# Side-chain replacements in a minibinder against a YkgJ family protein

How should a small helical protein meet a surface where oily and charged side chains lie close together? Covering the oily groups frees them from water, but covering a charge is costly unless it finds a partner. This is the problem posed by the target, a YkgJ family cysteine cluster protein from Methanothrix.

Target sequence: MDENGPLRKPFSYQLTGMVHITKQNPEPWYREGLRFECIRCGRCCRSQGIVWVSPEECSAIADFLGVSQDVLIRDYLLECEHGFVLRDHLDMSCVMLQGDRCIIYPARPHQCRSYPFWAEILESRDAWLSEASRCPGINRGRLWSFRDIRERMLK

Starting binder, 86 residues: QSLADLRRRIGFIAERITGTPHMRMMKEFLLGVLRNQPNFSADQVRVIIKVLQSYLRYMSGEGRERYGDDIEALIRDLEAYLAELQ

Predicted complex (target, then binder):
Amino acid sequence: MDENGPLRKPFSYQLTGMVHITKQNPEPWYREGLRFECIRCGRCCRSQGIVWVSPEECSAIADFLGVSQDVLIRDYLLECEHGFVLRDHLDMSCVMLQGDRCIIYPARPHQCRSYPFWAEILESRDAWLSEASRCPGINRGRLWSFRDIRERMLK
Amino acid sequence: QSLADLRRRIGFIAERITGTPHMRMMKEFLLGVLRNQPNFSADQVRVIIKVLQSYLRYMSGEGRERYGDDIEALIRDLEAYLAELQ
């Protein structure tokens, strides 16, 4: 188990033990990939939960909308200790939802862009199927390989 | 449903959130609001309600069995509090 060198070598440095370790994630139940295609239905924008927006993402969203960051913060964000969250309409849907469309879809925050590949949704086949009852794009469209899923996952 | 009672109940739940990156974001929001905001605006109450609803949706079955009723009651009391702000 030598991922560090050309052929093999103990843990240079600590090592030991061994081994460290990595071990042993069992192969995930989704190892053969999962199908997903967003059909832009707006349901996740009505779903319950917050959307974090980093300062860097705030800049990108403001640029996409053609407004200053101050205007974006004033009208669309709630400022928090370490960044922002998107505000909501009075009906509790995301402030960026107009009709059934997210008006910042091409510039969505990472949280939204990674959906449905969140650890708690990928936890089991049952969790995935439960989320499929809420998102009509789950189990349809292109196949996302295991590697594609891991690269897209919310970190 | 005094503000002090609501804040205590939010803090109790927030301290016990663990797990995925999504769960950590929920925890950080709740603790940050409690730390930095002596009173809640209506917008903040709406987001707090959304966080608690999302936590109920994605929390473990063990956590839901242990805390789910308390979280549901807290959501109802926050909804009542929100109605008074509006």

All structures and binding outcomes here are computed predictions, not measurements. Each mutant is made from the working design, the best so far, and compared with it. Replaced residues belong to the binder, and the partners they contact belong to the target.

## Histidine in place of Lys50

Lys50, on helix 3, lies against the target's Gly49, Asp88 and Met92 and forms a salt bridge with Asp88. Can histidine do the same job?

The replacement is predicted to be deleterious, so lysine stays. Histidine keeps those neighbours and hydrogen bonds to Asp88 and the Met92 backbone, but the salt bridge disappears, as does the contact between binder Pro21 and target Lys155. A mostly uncharged ring is probably a poorer partner for aspartate.

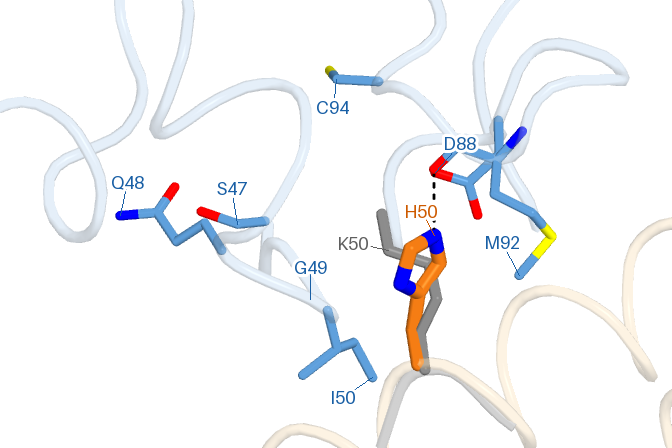
Histidine (orange) in place of Lys50 (gray), with target residues including Gly49, Asp88 and Met92 in blue. These views use one predicted model apiece and draw its polar contacts as dashes; the text goes by what most predictions agree on, which may be fewer bonds.

## Valine in place of Asn36

Asn36, on helix 2, only grazes the target's Glu81. What does a nonpolar valine change?

The predicted effect is neutral, and asparagine is retained. Valine makes no lasting contact, which suggests that the original touch contributes little in this design.

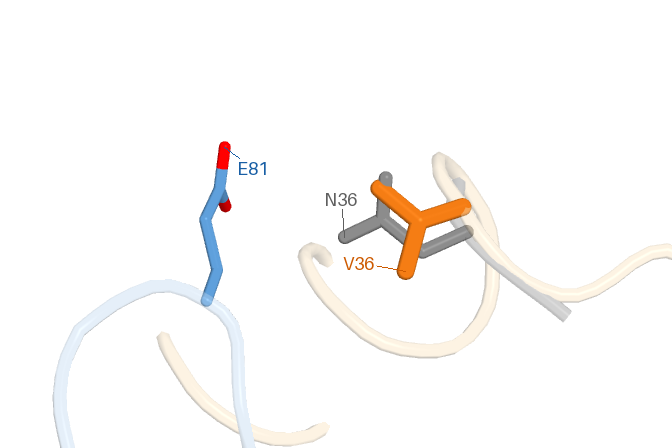
Valine in place of Asn36, shown with target Glu81.

## Glutamine in place of His22, histidine in place of Arg57

His22, on helix 2, rests against the target's Trp118, Glu120 and Leu154 and hydrogen bonds to Glu120. Arg57, on helix 3, touches the like-charged target Arg134. How does replacing both fare?

This mutant is expected to reduce affinity and is set aside. His57 hydrogen bonds to Glu131 and Arg134, but Gln22 merely brushes Gln111, Trp118 and Glu120. Elsewhere, binder Asp43 gains packing against Arg87, while binder Val47 loses Ile50. The thinner contact at position 22 is a plausible cause, though this pair alone cannot show it.

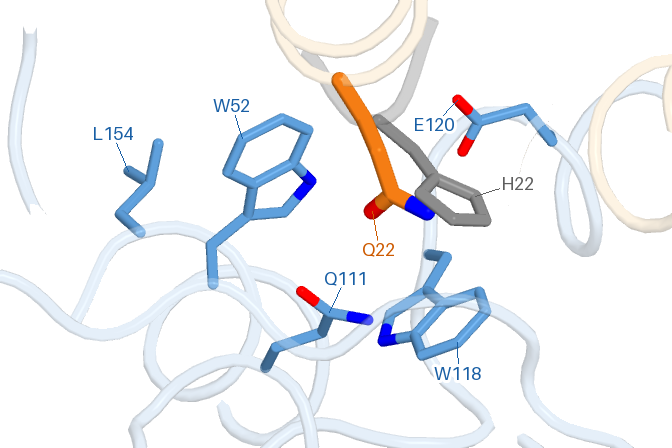
Glutamine in place of His22, with target Gln111, Trp118, Glu120 and Leu154.

## Tyrosine in place of Lys50, methionine in place of Tyr58

Lys50 pairs with the target's Asp88. Tyr58, also on helix 3, nestles among target Trp118, Glu120, Ile121 and Glu131 and hydrogen bonds to Glu131. What follows when both change?

The pair is predicted to be severely damaging, and neither replacement is kept. No reliable bound arrangement emerges, so new contacts cannot be described. Giving up a salt bridge and a hydrogen-bonding aromatic ring together may remove two anchors, in unknown shares.

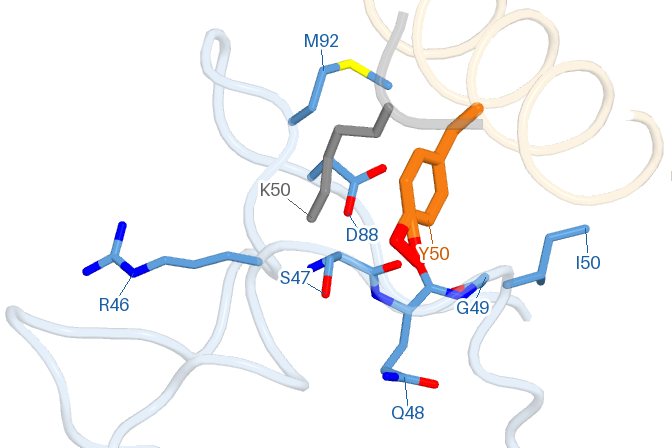
Tyrosine in place of Lys50, with target Gly49, Asp88 and Met92.

## Arginine in place of His22, phenylalanine in place of Glu79

His22 hydrogen bonds to the target's Glu120 beside Trp118 and Leu154, whereas Glu79, on helix 4, has no stable partner. What do a long cation and an aromatic ring do here?

Together they are predicted to be beneficial, and both enter the working design. Arg22 still touches Trp118 and Leu154, forms a salt bridge with Glu120 and hydrogen bonds to the Gln48 backbone. Phe79 settles against Met92. Charge pairing and added nonpolar contact could each help, but their effects are not separated.

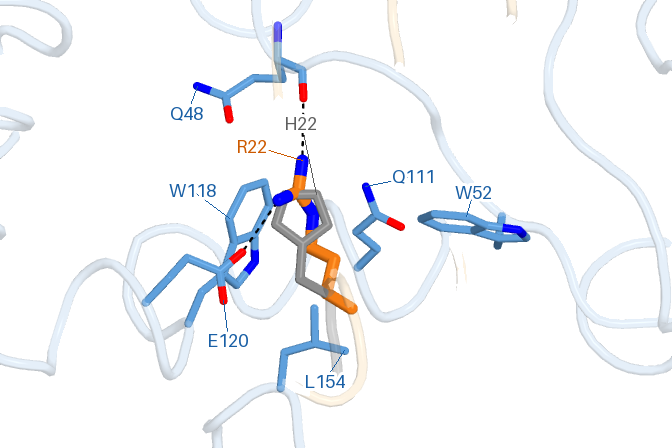
Arginine in place of His22, with target Gln48, Trp118, Glu120 and Leu154.

## Alanine in place of Val47

Val47, on helix 3, sits against the target's hydrophobic Ile50 and Val85. What happens when it is trimmed to a methyl group?

Alanine is expected to enhance affinity and is carried forward. It only skims Ile50, Leu78 and Asp88, so direct contacts do not explain the gain. Perhaps a smaller residue lets the helix seat more comfortably.

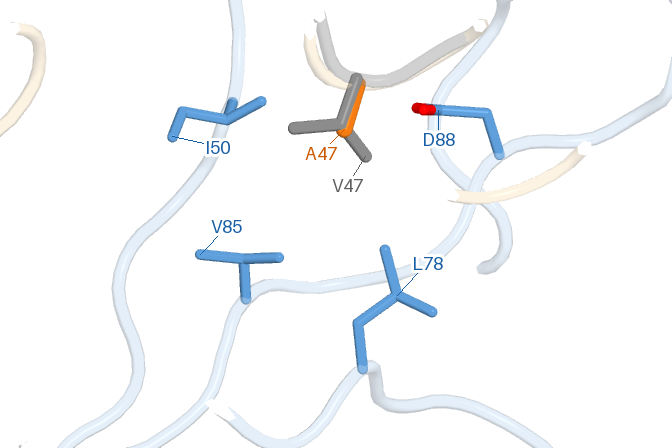
Alanine in place of Val47, with target Ile50, Leu78, Val85 and Asp88.

## Valine in place of Ile49

Ile49, on helix 3, leans on the target's Met92. Does losing one carbon matter?

The replacement is predicted to be tolerated without gain, so isoleucine remains. Valine also reaches Met92, and either branched side chain seems sufficient.

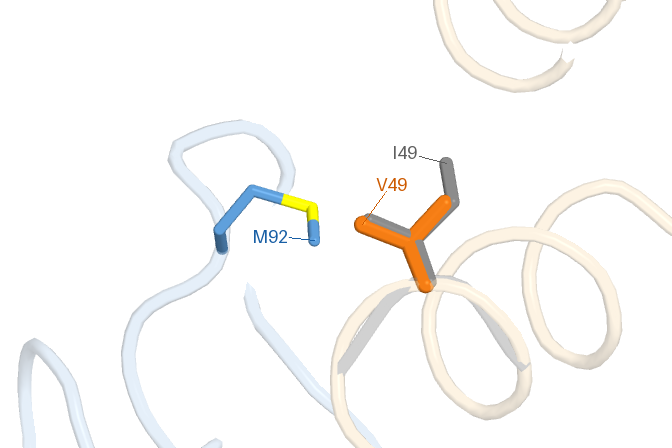
Valine in place of Ile49, with target Met92.

## Arginine in place of Lys27

Lys27, on helix 2, makes no sustained contact with the target. Does a different positive group alter anything?

Predicted affinity is essentially unchanged, and lysine stays. Arginine finds no partner either, which probably explains the indifference.

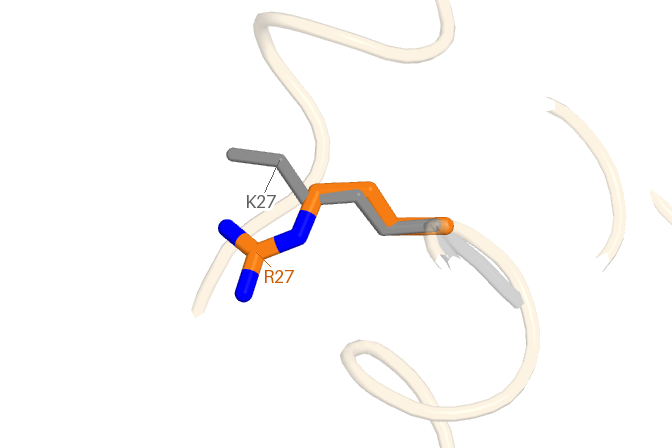
Arginine in place of Lys27, with no target residue near enough to draw.

## Aspartate in place of Met26

Met26, on helix 2, also lacks a consistent target contact. How does a short acidic side chain compare?

Aspartate is predicted to be advantageous and joins the working design. It fits against Ile50 and hydrogen bonds to Trp52, whose indole NH is a natural donor for a carboxylate. That bond may account for the gain, although other contacts adjust too: binder Met23 and Asp43 gain packing against Glu120 and Arg87, respectively, while binder Arg22 loses packing against Glu120 but keeps its salt bridge.

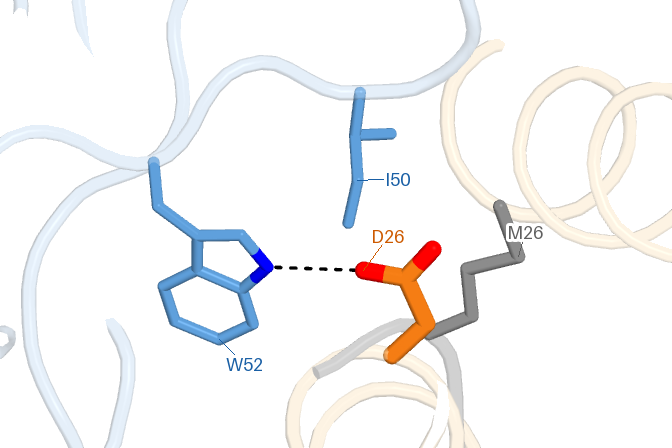
Aspartate in place of Met26, with target Ile50 and Trp52.

## Glutamine in place of Met23

Met23, on helix 2, now lies against the target's Glu120. What does an amide do beside this acid?

The exchange is predicted to be neutral and is not adopted. Gln23 makes only glancing contact with Glu120, and binder Asp43 loses its packing against Arg87. Neither packing contact appears decisive.

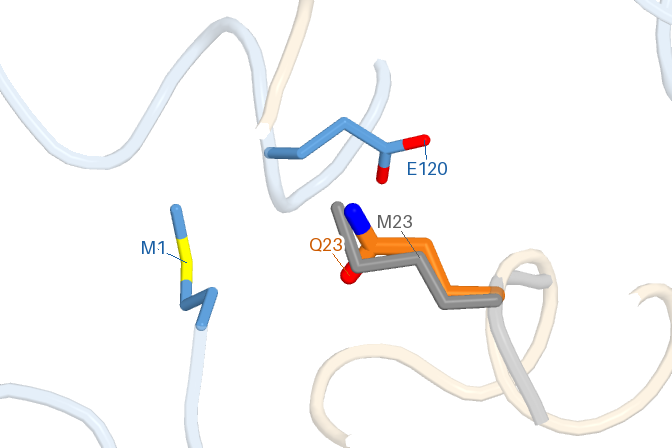
Glutamine in place of Met23, with target Met1 and Glu120.

## Phenylalanine in place of Gln86

Gln86, in the loop that ends the binder, just reaches the target's Leu90. What comes of offering that leucine an aromatic ring?

Little change in affinity is expected, so glutamine stays. Phe86 does rest against Leu90, but a contact from a presumably mobile chain end may be worth little.

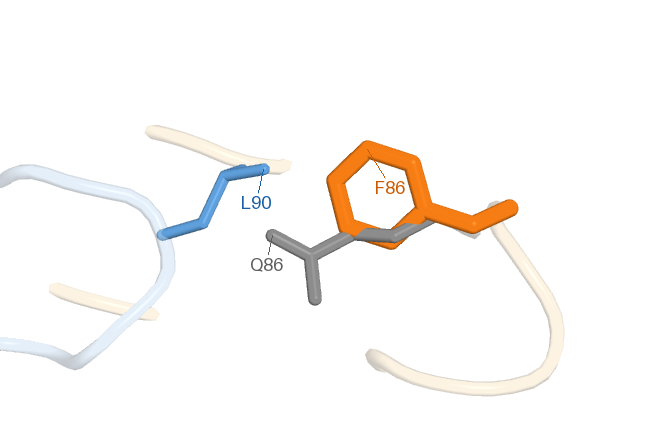
Phenylalanine in place of Gln86, with target Leu90.

## Methionine in place of Arg24

Arg24, on helix 2, has no regular partner on the target. Does removing its charge matter?

The prediction is neutral, and the working design keeps arginine. Methionine is equally unengaged, suggesting that this position contributes little to the interface.

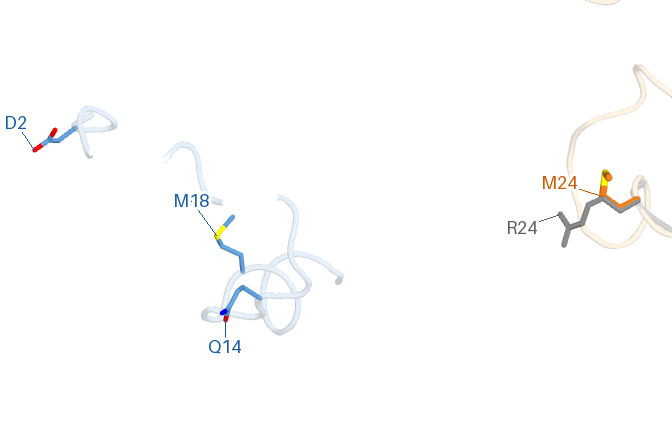
Methionine in place of Arg24, with target Asp2, Gln14 and Met18.

## Alanine in place of Asp43, glutamine in place of Ala47

On helix 3, Asp43 touches the target's Leu78 and forms a salt bridge with Arg87, while Ala47 skims Ile50, Leu78 and Asp88. What if the first shrinks and the second grows?

This mutant is expected to reduce affinity sharply and is dropped. Ala43 loses steady contact. Gln47 presses against Ile50 and Leu78 and hydrogen bonds to Asp88 and the Leu86 backbone, yet the binder shifts position and its Met23 leaves Glu120. The lost salt bridge, crowding at position 47, or both may outweigh the new bonds.

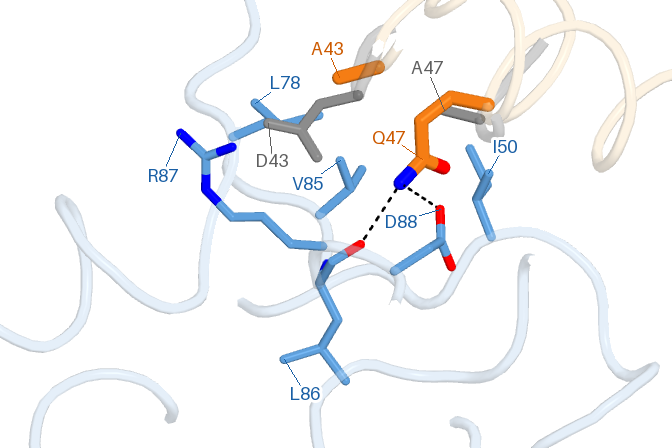
Glutamine in place of Ala47 and alanine in place of Asp43, with target Ile50, Leu78, Leu86, Arg87 and Asp88.

## Aspartate in place of Glu28

Glu28, on helix 2, lightly touches the target's His82. How does a shorter acid fare?

It is predicted to be tolerated but no better, so glutamate remains. Aspartate keeps the same charge and the same faint contact, and length seems unimportant here.

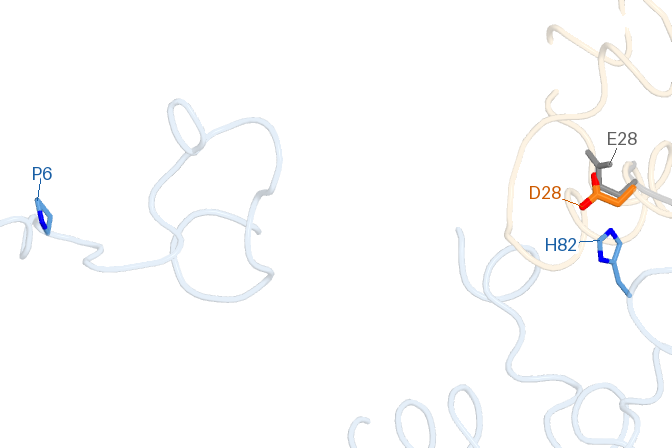
Aspartate in place of Glu28, with target Pro6 and His82.

## Histidine in place of Arg57

In the working design, Arg57 hydrogen bonds to the backbone of target Ser47 while lying against the positive Arg134. What does histidine do here on its own?

The replacement is predicted to be neutral, and arginine stays. His57 still touches Arg134 and hydrogen bonds to it and Glu131, but the Ser47 bond goes and binder Met23 loses Glu120. These changes may cancel. The result points to Gln22 as the likelier liability in the earlier pair, although the surrounding design now differs.

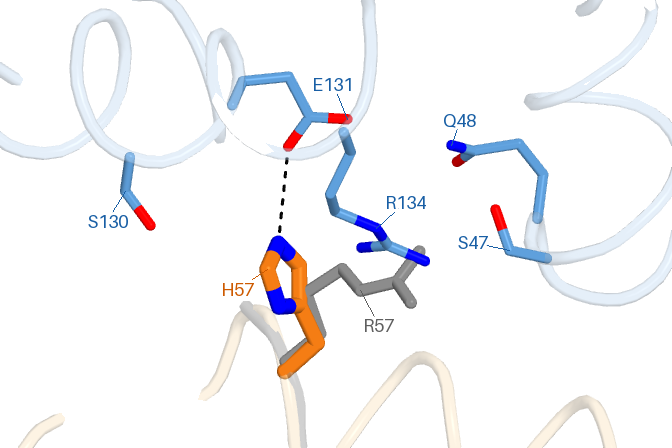
Histidine in place of Arg57, with target Ser47, Glu131 and Arg134.

## The resulting design

The best design carries arginine in place of His22, aspartate in place of Met26, alanine in place of Val47 and phenylalanine in place of Glu79. It is predicted to bind far better than the start, with a confidently modelled interface.

Final sequence: QSLADLRRRIGFIAERITGTPRMRMDKEFLLGVLRNQPNFSADQVRAIIKVLQSYLRYMSGEGRERYGDDIEALIRDLFAYLAELQ

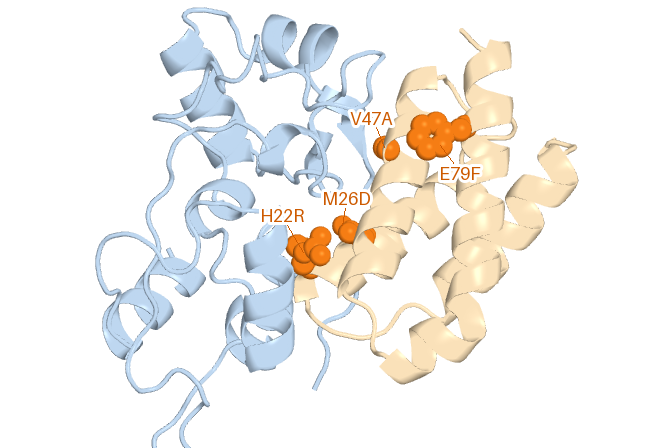
The whole final complex, with the target pale blue, the binder pale orange and side chains that differ from the start as orange spheres.

## What this target wants from a binder

The predictions favor matched charges: binder Arg22, Asp43 and Lys50 opposite target Glu120, Arg87 and Asp88, respectively. They also favor a hydrogen-bond acceptor at binder position 26, facing target Trp52, and a small side chain at position 47.

In the model, aromatic rings supply much of the packing, with binder Tyr58 beside target Trp118 and Ile121, and binder Phe79 against target Met92. These two positions, like 22 and 43, change only in pairs, so their individual weight is uncertain. Binder Phe29 covers target Ile50, Trp52, Cys80 and Val85, and binder Arg35 pairs with target Glu81, though neither is varied.

The predictions argue against giving up the charge of Lys50, especially along with the ring of Tyr58, and against enlarging position 47 while removing Asp43. Glutamine at position 22 is probably best avoided too. Replacements at the fringe make little predicted difference, and extra hydrogen bonds do not reliably make up for a lost salt bridge or a disturbed fit.